# Minibinder edits against fluoroacetyl-CoA thioesterase

The target was fluoroacetyl-CoA thioesterase from Clostridia.

Target sequence: MIGIPKFGPGLTETVQKLITEKDTALHFGSGALKTLLATPVLTALMIEATAKMIDPKLPEGLITIGKSINITHEKPTPAGMTVTVKAELKEIDGNRLLFQLKAYDELGEIGHGIHERYIVSHSGILKSAEDRKKLLESKD

Starting binder sequence: DEIKIERFKDKNGKDALRLRLDGYTIDVSYSRDEDGYYNLTVQYDDPDYQPLTVLFMPSFEDVVEFAIRLIREYVREKEQ

Predicted structure:
């Protein structure tokens, strides 16, 4: 649907990633679990799925931004396995979008979560961030 | 071919724009936050279209320009 958001609850999106050494806990957090998928990487895949679902359907100049995410990472997945994330749009409440997330490897479900995103002006959120940064200059 | 724009107050007393083009209508309710950004909600005259709510519009001029682009896109889609 070009330029006009015509979507509702029940939409789904899927992303997949072959887990490599750079996706492991060696590079995130403690570094102690150097062969296993890091929770931040799983989280990033979950967010990617929700943005891919919605942002291409928005009118020009609009994007979604993340507000909150709550995930549970249940099972360890070694590098060499493939992770699949499925997102489902559960609710639309004004500019608020609520997603359900599930993640799998070849052996079954490895995690799940809930994510909130908000529809915003792309230029507006960037300007807002820059304006906040400018407050540091005024303190000097 | 000419967009007609009317300012009014909606049911909740919020400022709103009504745009009309080629027999189609959108209503844009808006408010300005304490930092000067505008939040808006678009209602389409076609009930199959979900209302669109947007945060962080940088100015009123951006709200109007966005609304103008939006009704043109809406009419194009409806007439395809």
């Amino acid at each position: 649907m070009i330029g006009i958001p015509k979507f509702g609850p029940g939409l789904t999106e899927t992303v997949q990633k072959l887990i490599t050494e750079k996706d492991t806990a060696l590079h995130f957090g403690s570094g102690a679990l150097k062969t296993l998928l890091a929770t931040p990487v799983l989280t990033a895949l979950m967010i990617e799925a929700t943005a891919k679902m919605i942002d291409p359907k928005l009118p020009e100049g609009l994007i979604t931004i993340g507000k909150s995410i709550n995930i549970t990472h249940e099972k360890p997945t070694p590098a060499g396995m493939t992770v699949t994330v499925k997102a489902e749009l559960k609710e639309i409440d004004g500019n608020r979008l609520l997603f359900q997330l599930k993640a799998y490897d070849e052996l079954g479900e490895i995690g799940h979560g809930i994510h909130e995103r908000y529809i915003v002006s792309h230029s507006g959120i960037l300007k807002s961030a820059e304006d906040r940064k400018k407050l540091l200059e005024s303190k000097d | 071919d000419e967009i007609k724009i009317e300012r009014f107050k909606d049911k909740n007393g919020k400022d709103a724009l009504r745009l009309r083009l080629d027999g189609y209508t959108i209503d844009v309710s808006y408010s300005r936050d304490e930092d000067g950004y505008y939040n808006l909600t678009v209602q389409y005259d076609d009930p199959d279209y979900q209302p669109l709510t947007v945060l962080f519009m940088p100015s009123f001029e951006d709200v109007v320009e966005f609304a103008i682009r939006l009704i043109r896109e809406y009419v194009r889609e409806k007439e395809q």

All structures and outcomes here were computed rather than measured, with each design judged by how its predicted complex scored.

## Trial 1: glutamine 50 to lysine

Gln50, in a binder loop, only grazed the target's Phe7. With lysine there, the design ranked level with the parent sequence, which was retained. Lys50 found no consistent partner, suggesting that this side chain contributed little.

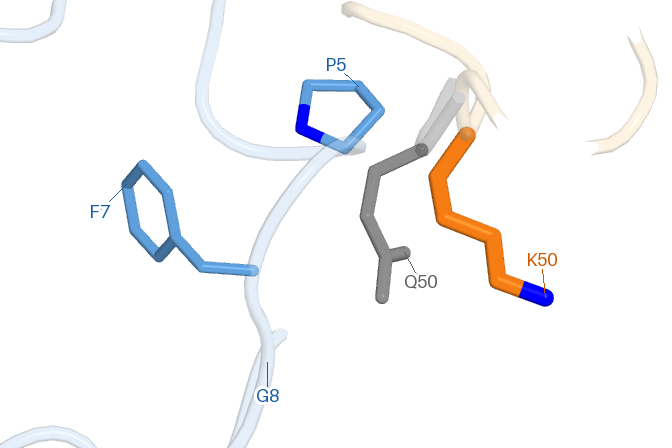
Glutamine 50 to lysine near target Pro5, Phe7 and Gly8, with the old side chain gray, the new one orange and target residues blue. Dashes in these pictures mark polar contacts in a single prediction; a bond that most other predictions lack is treated as absent in the text.

## Trial 2: phenylalanine 56 to tyrosine, arginine 69 to lysine

The binder's loop residue Phe56 lay against target Val120, Gly124, Ile125 and Ser128, while its helix residue Arg69 brushed target Glu60. The pair left the ranking essentially unchanged and was not kept. Tyr56 held the same partners, so the site apparently had room for a hydroxyl. Lys69 only skimmed target Ile2.

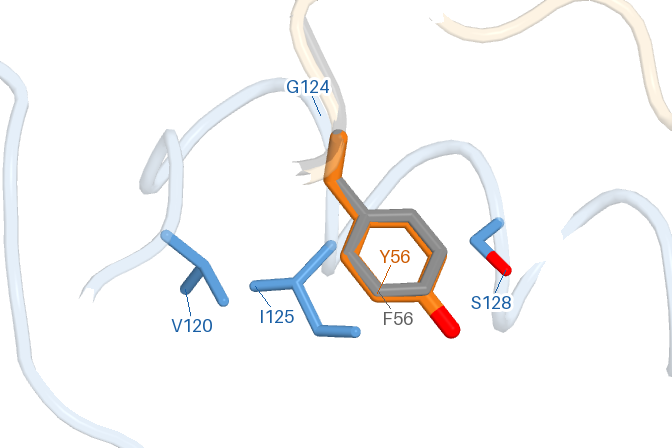
Phenylalanine 56 to tyrosine, with target Val120, Gly124, Ile125 and Ser128.

## Trial 3: valine 54 to leucine, leucine 70 to isoleucine

Val54, on the binder's fifth strand, rested on target Leu62 and Val120. Leu70, on the binder's helix, met target Ile4 and Pro59. This design ranked far lower than the parent sequence and was discarded. No reliable binding arrangement was predicted. Both edits preserved hydrophobicity, so shape was the likely problem, but this trial could not separate them.

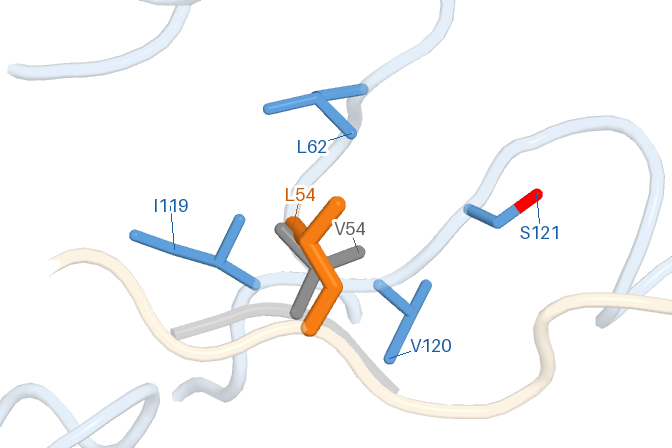
Valine 54 to leucine, with target Leu62, Ile119, Val120 and Ser121.

## Trial 4: leucine 70 to glutamate

This edit put a charge where binder Leu70 touched the target's nonpolar Ile4 and Pro59. The result was comparable by the score, and the parent sequence stood. Glu70 made only glancing contact with target Lys6 and Pro59, and binder Leu52 lost target Leu62. The leucine's hydrophobic contacts seemed dispensable.

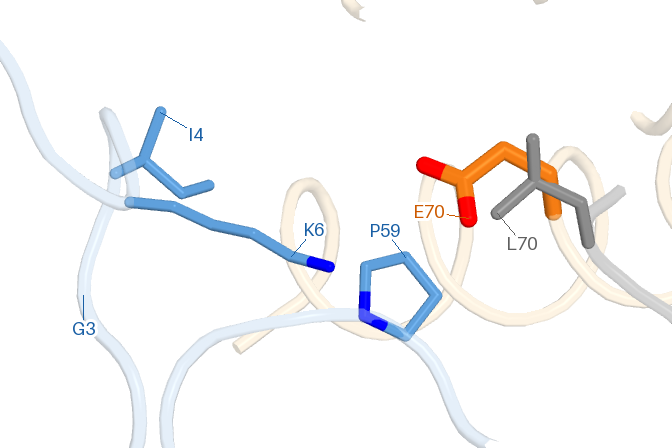
Leucine 70 to glutamate, with target Gly3, Ile4, Lys6 and Pro59.

## Trial 5: tyrosine 74 to tryptophan

Tyr74, on the binder's helix, made slight contact with target Ile4. Tryptophan ranked about equally and was not adopted. The larger ring merely brushed target Met1, probably burying little extra surface.

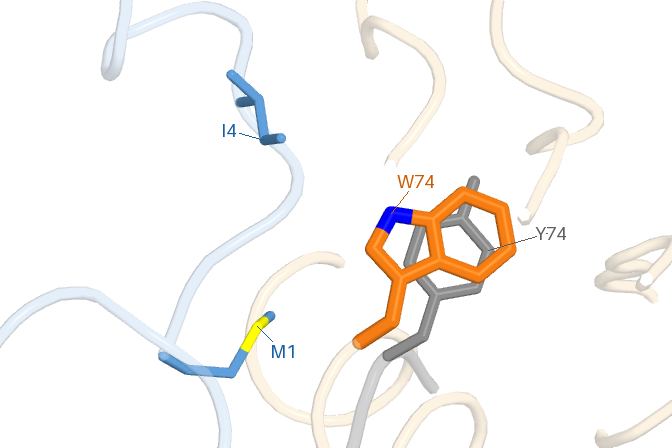
Tyrosine 74 to tryptophan, with target Met1 and Ile4.

## Trial 6: serine 59 to threonine

The binder's loop residue Ser59 had no regular partner on the target. The ranking hardly moved, so serine stayed. Thr59 likewise made no lasting contact, which probably explained the indifference, although binder Leu52 picked up target Ile4.

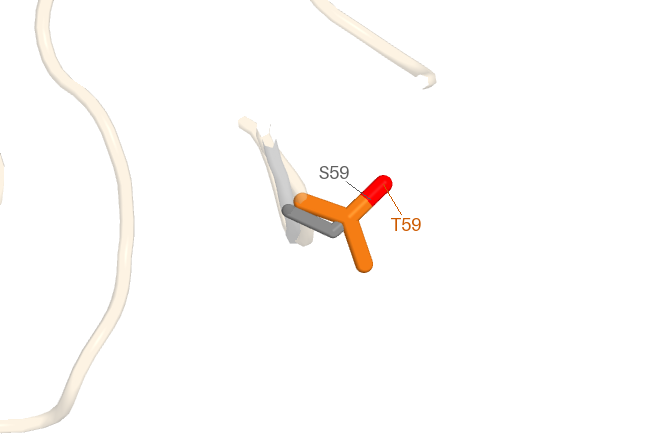
Serine 59 to threonine, with no target residue near enough to draw.

## Trial 7: phenylalanine 66 to tyrosine

Phe66 reached from the binder's helix to target Pro59 and Leu62. Tyrosine was inferior by the score and was dropped. The binder could no longer be placed with confidence, perhaps because the added hydroxyl was crowded or left without a hydrogen-bond partner on this nonpolar patch.

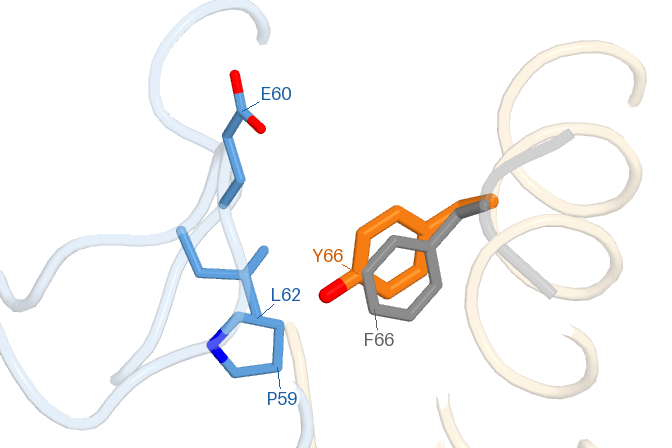
Phenylalanine 66 to tyrosine, with target Pro59, Glu60 and Leu62.

## Trial 8: phenylalanine 66 to glycine

Here the binder's Phe66 lost the whole side chain that covered target Pro59 and Leu62. The design ranked lower, leaving the parent sequence in place. Its position on the target was again uncertain. Glycine probably left a hydrophobic gap and may also have loosened the helix.

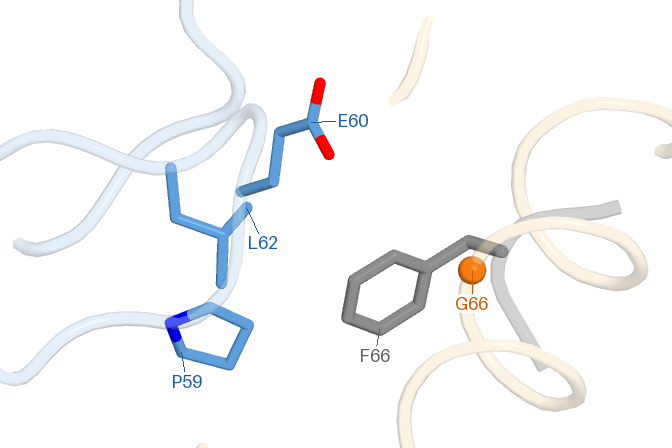
Phenylalanine 66 to glycine, with target Pro59, Glu60 and Leu62.

## Trial 9: threonine 53 to serine

Thr53, on the binder's fifth strand, sat against the target's loop at Gly94 and Asn95. Serine ranked higher, and this design became the parent sequence.

Ser53 kept both partners. Elsewhere, binder Tyr49 reached target Ile2, binder Leu55 met target Tyr118, and binder Glu77 formed a salt bridge with target Lys6, while binder Leu52 lost target Ile119. Removing threonine's methyl branch may have let the strand settle more comfortably against the loop.

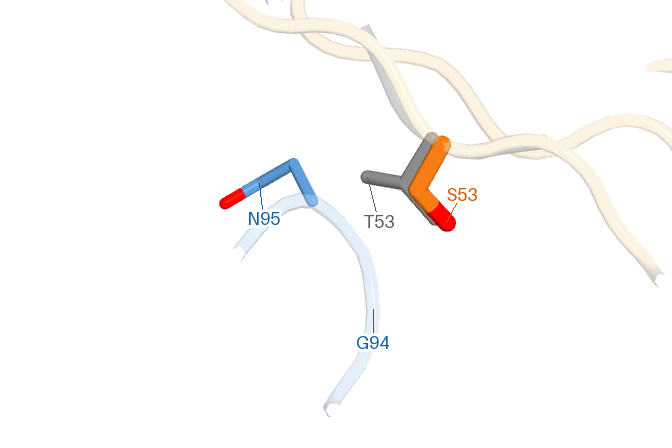
Threonine 53 to serine, with target Gly94 and Asn95.

## Trial 10: methionine 57 to valine, phenylalanine 66 to tyrosine

The binder's loop residue Met57 grazed target Ser121, and its Phe66 covered target Pro59 and Leu62. Together the edits were far inferior by the score, and neither was kept. No dependable complex emerged. Tyr66 had already ranked lower alone and probably contributed, but valine's share was unresolved.

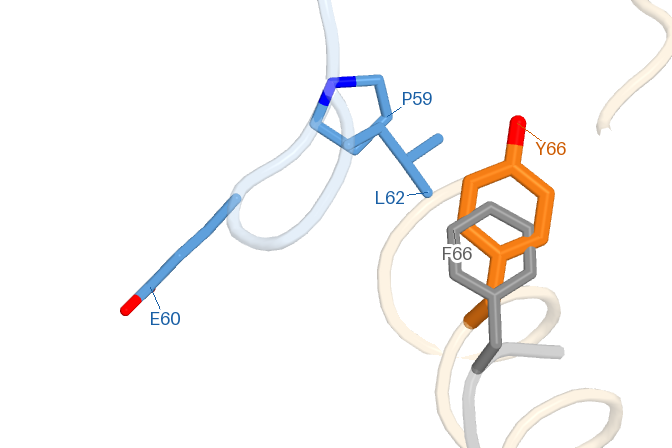
Phenylalanine 66 to tyrosine, with target Pro59, Glu60 and Leu62.

## Trial 11: serine 53 to lysine, phenylalanine 66 to tryptophan

Binder Ser53 adjoined target Gly94 and Asn95, and binder Phe66 lay over target Pro59 and Leu62. The combination ranked below the parent sequence and was set aside.

Lys53 kept serine's partners. Trp66 still touched target Leu62 and hydrogen-bonded to the backbone of target Glu60, but lost Pro59. Binder Gln50 gained a backbone hydrogen bond with target Gly3, while the contacts with target Ile2 and Tyr118 disappeared. The extra bulk may have shifted the binder, though neither edit could be singled out.

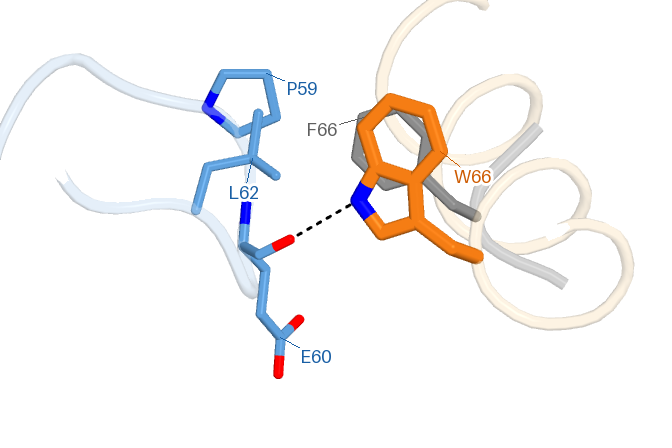
Phenylalanine 66 to tryptophan, with target Pro59, Glu60 and Leu62.

## Trial 12: serine 53 to isoleucine

Isoleucine replaced the binder's Ser53 beside target Gly94 and Asn95. The design ranked far lower, so serine remained. The prediction gave no trustworthy placement. Isoleucine, like threonine, branches next to the backbone, whereas serine and lysine do not. The target loop therefore seemed to tolerate branching poorly, especially in a larger, nonpolar side chain.

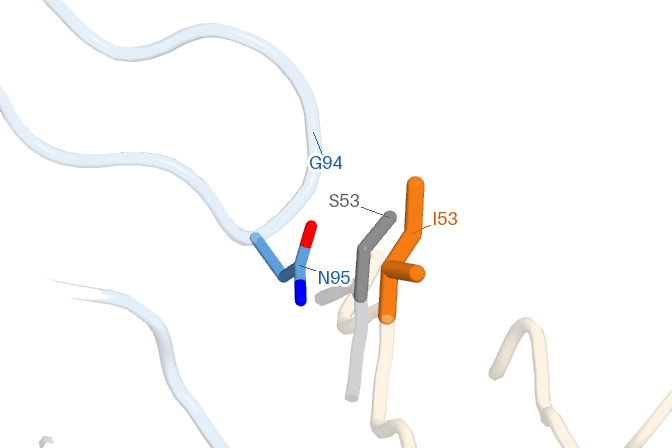
Serine 53 to isoleucine, with target Gly94 and Asn95.

## Trial 13: leucine 55 to glutamine

Leu55, on the binder's fifth strand, leaned on target Asn95 and Tyr118 and made backbone hydrogen bonds with target Ile119 and Ser121. Glutamine was superior by the score and entered the parent sequence.

Gln55 preserved the backbone pairing and hydrogen-bonded to target Asn95, whose amide probably suited a polar neighbor better than a hydrocarbon. The gain came despite lost contacts with target Tyr118 and Ile2, and the loss of binder Tyr37's hydrogen bond to target Asp131.

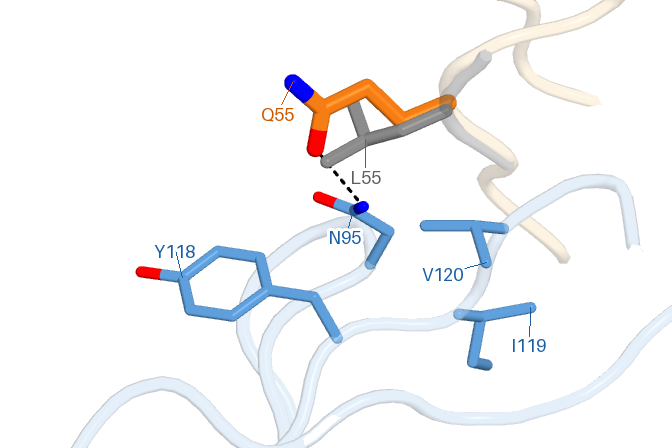
Leucine 55 to glutamine, with target Asn95, Tyr118, Ile119 and Val120.

## Trial 14: tyrosine 37 to phenylalanine, leucine 70 to isoleucine

Tyr37, on the binder's fourth strand, lay along the target's helix at Gly124 and Ser128, hydrogen-bonding to the Ser128 backbone. Binder Leu70 touched target Ile4 and Pro59. The pair ranked higher, and both edits were carried forward.

Phe37 gave up the hydrogen bond but added target Lys127, perhaps lying closer to the helix without a hydroxyl. Ile70 kept leucine's partners. Binder Tyr49 gained a hydrogen bond to target Lys6, as did binder Arg69 to the backbone of target Glu60. Neither edit could be credited alone, but isoleucine's acceptance here pointed to Leu54 as the likelier problem in trial 3.

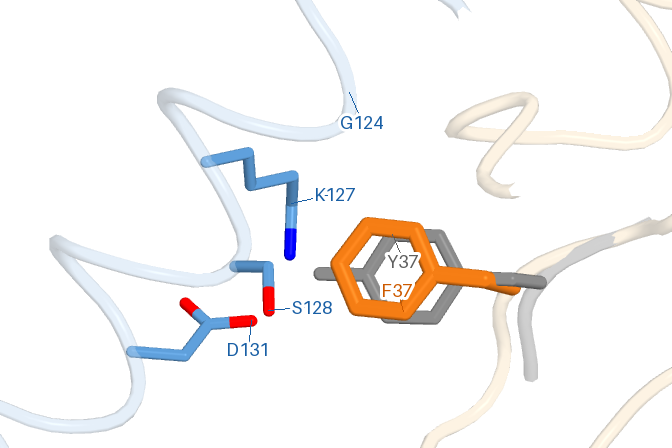
Tyrosine 37 to phenylalanine, with target Gly124, Lys127, Ser128 and Asp131.

## Trial 15: glutamine 55 to leucine

This edit restored leucine where binder Gln55 hydrogen-bonded to target Asn95 and paired through its backbone with target Ile119 and Ser121. The reversal ranked lower, and glutamine stayed. Leu55 kept the backbone pairing and regained target Tyr118 but could not hydrogen-bond to Asn95, and binder Tyr49 lost its bond to target Lys6. The comparison again suggested that Asn95 preferred a polar partner.

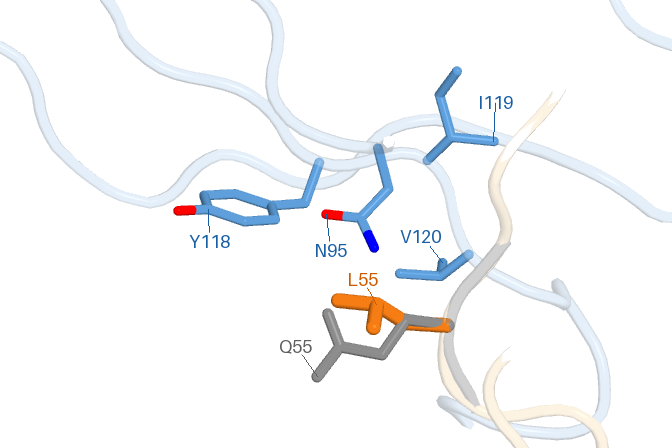
Glutamine 55 to leucine, with target Asn95, Tyr118, Ile119 and Val120.

## Trial 16: glutamate 73 to histidine

Glu73, on the binder's helix, rested against target Ile2, Gly3 and Ile4. Histidine made no appreciable difference to the ranking and was not retained. His73 traded target Ile2 for Met1, and binder Tyr49 lost its hydrogen bond to target Lys6. A negative charge seemed unnecessary here.

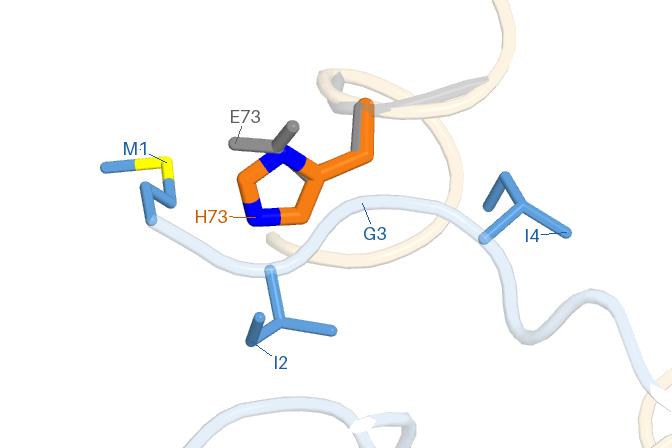
Glutamate 73 to histidine, with target Met1, Ile2, Gly3 and Ile4.

## The final design and what the predictions favored

The best design came from trial 14 and ranked far higher than the start, with a confidently predicted interface. It carried tyrosine 37 to phenylalanine, threonine 53 to serine, leucine 55 to glutamine and leucine 70 to isoleucine.

Final binder sequence: DEIKIERFKDKNGKDALRLRLDGYTIDVSYSRDEDGFYNLTVQYDDPDYQPLSVQFMPSFEDVVEFAIRIIREYVREKEQ

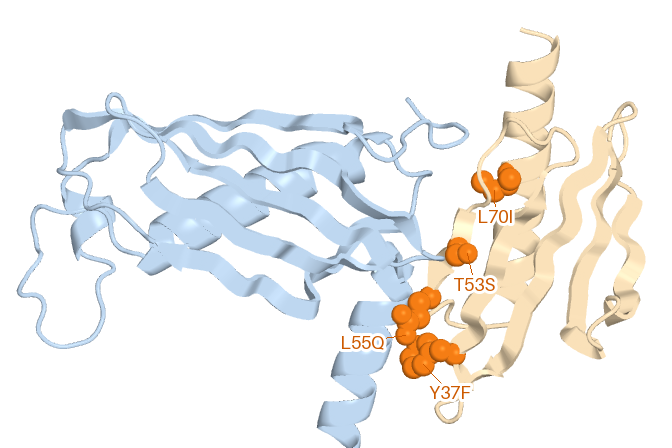
The final complex, with the target pale blue, the binder pale orange and the side chains that differ from the start as orange spheres.

The predictions favored a binder strand paired with the target's backbone at Ile119 and Ser121. Facing the target's Gly94 and Asn95 loop, they preferred small, unbranched Ser53 and hydrogen-bonding Gln55. The target's nonpolar Pro59, Leu62 and Val120 were covered by binder Leu52, Val54 and Phe66, with phenylalanine the best residue tried at 66.

Binder Phe37 and Phe56 laid aromatic rings along the target's helix, and tyrosine was tolerated at 56. Binder Tyr44, Tyr49, Ile70, Glu73, Tyr74 and Glu77 surrounded target Ile4, with Glu77 also pairing with target Lys6. Binder positions 70, 73 and 74 accepted other side chains, as did the peripheral 50 and 59.

The predictions argued against branching at binder position 53, leucine at 55, and tyrosine or glycine at 66. Leucine at 54, valine at 57, lysine at 53 and tryptophan at 66 remained suspect, having appeared only in lower-ranking pairs.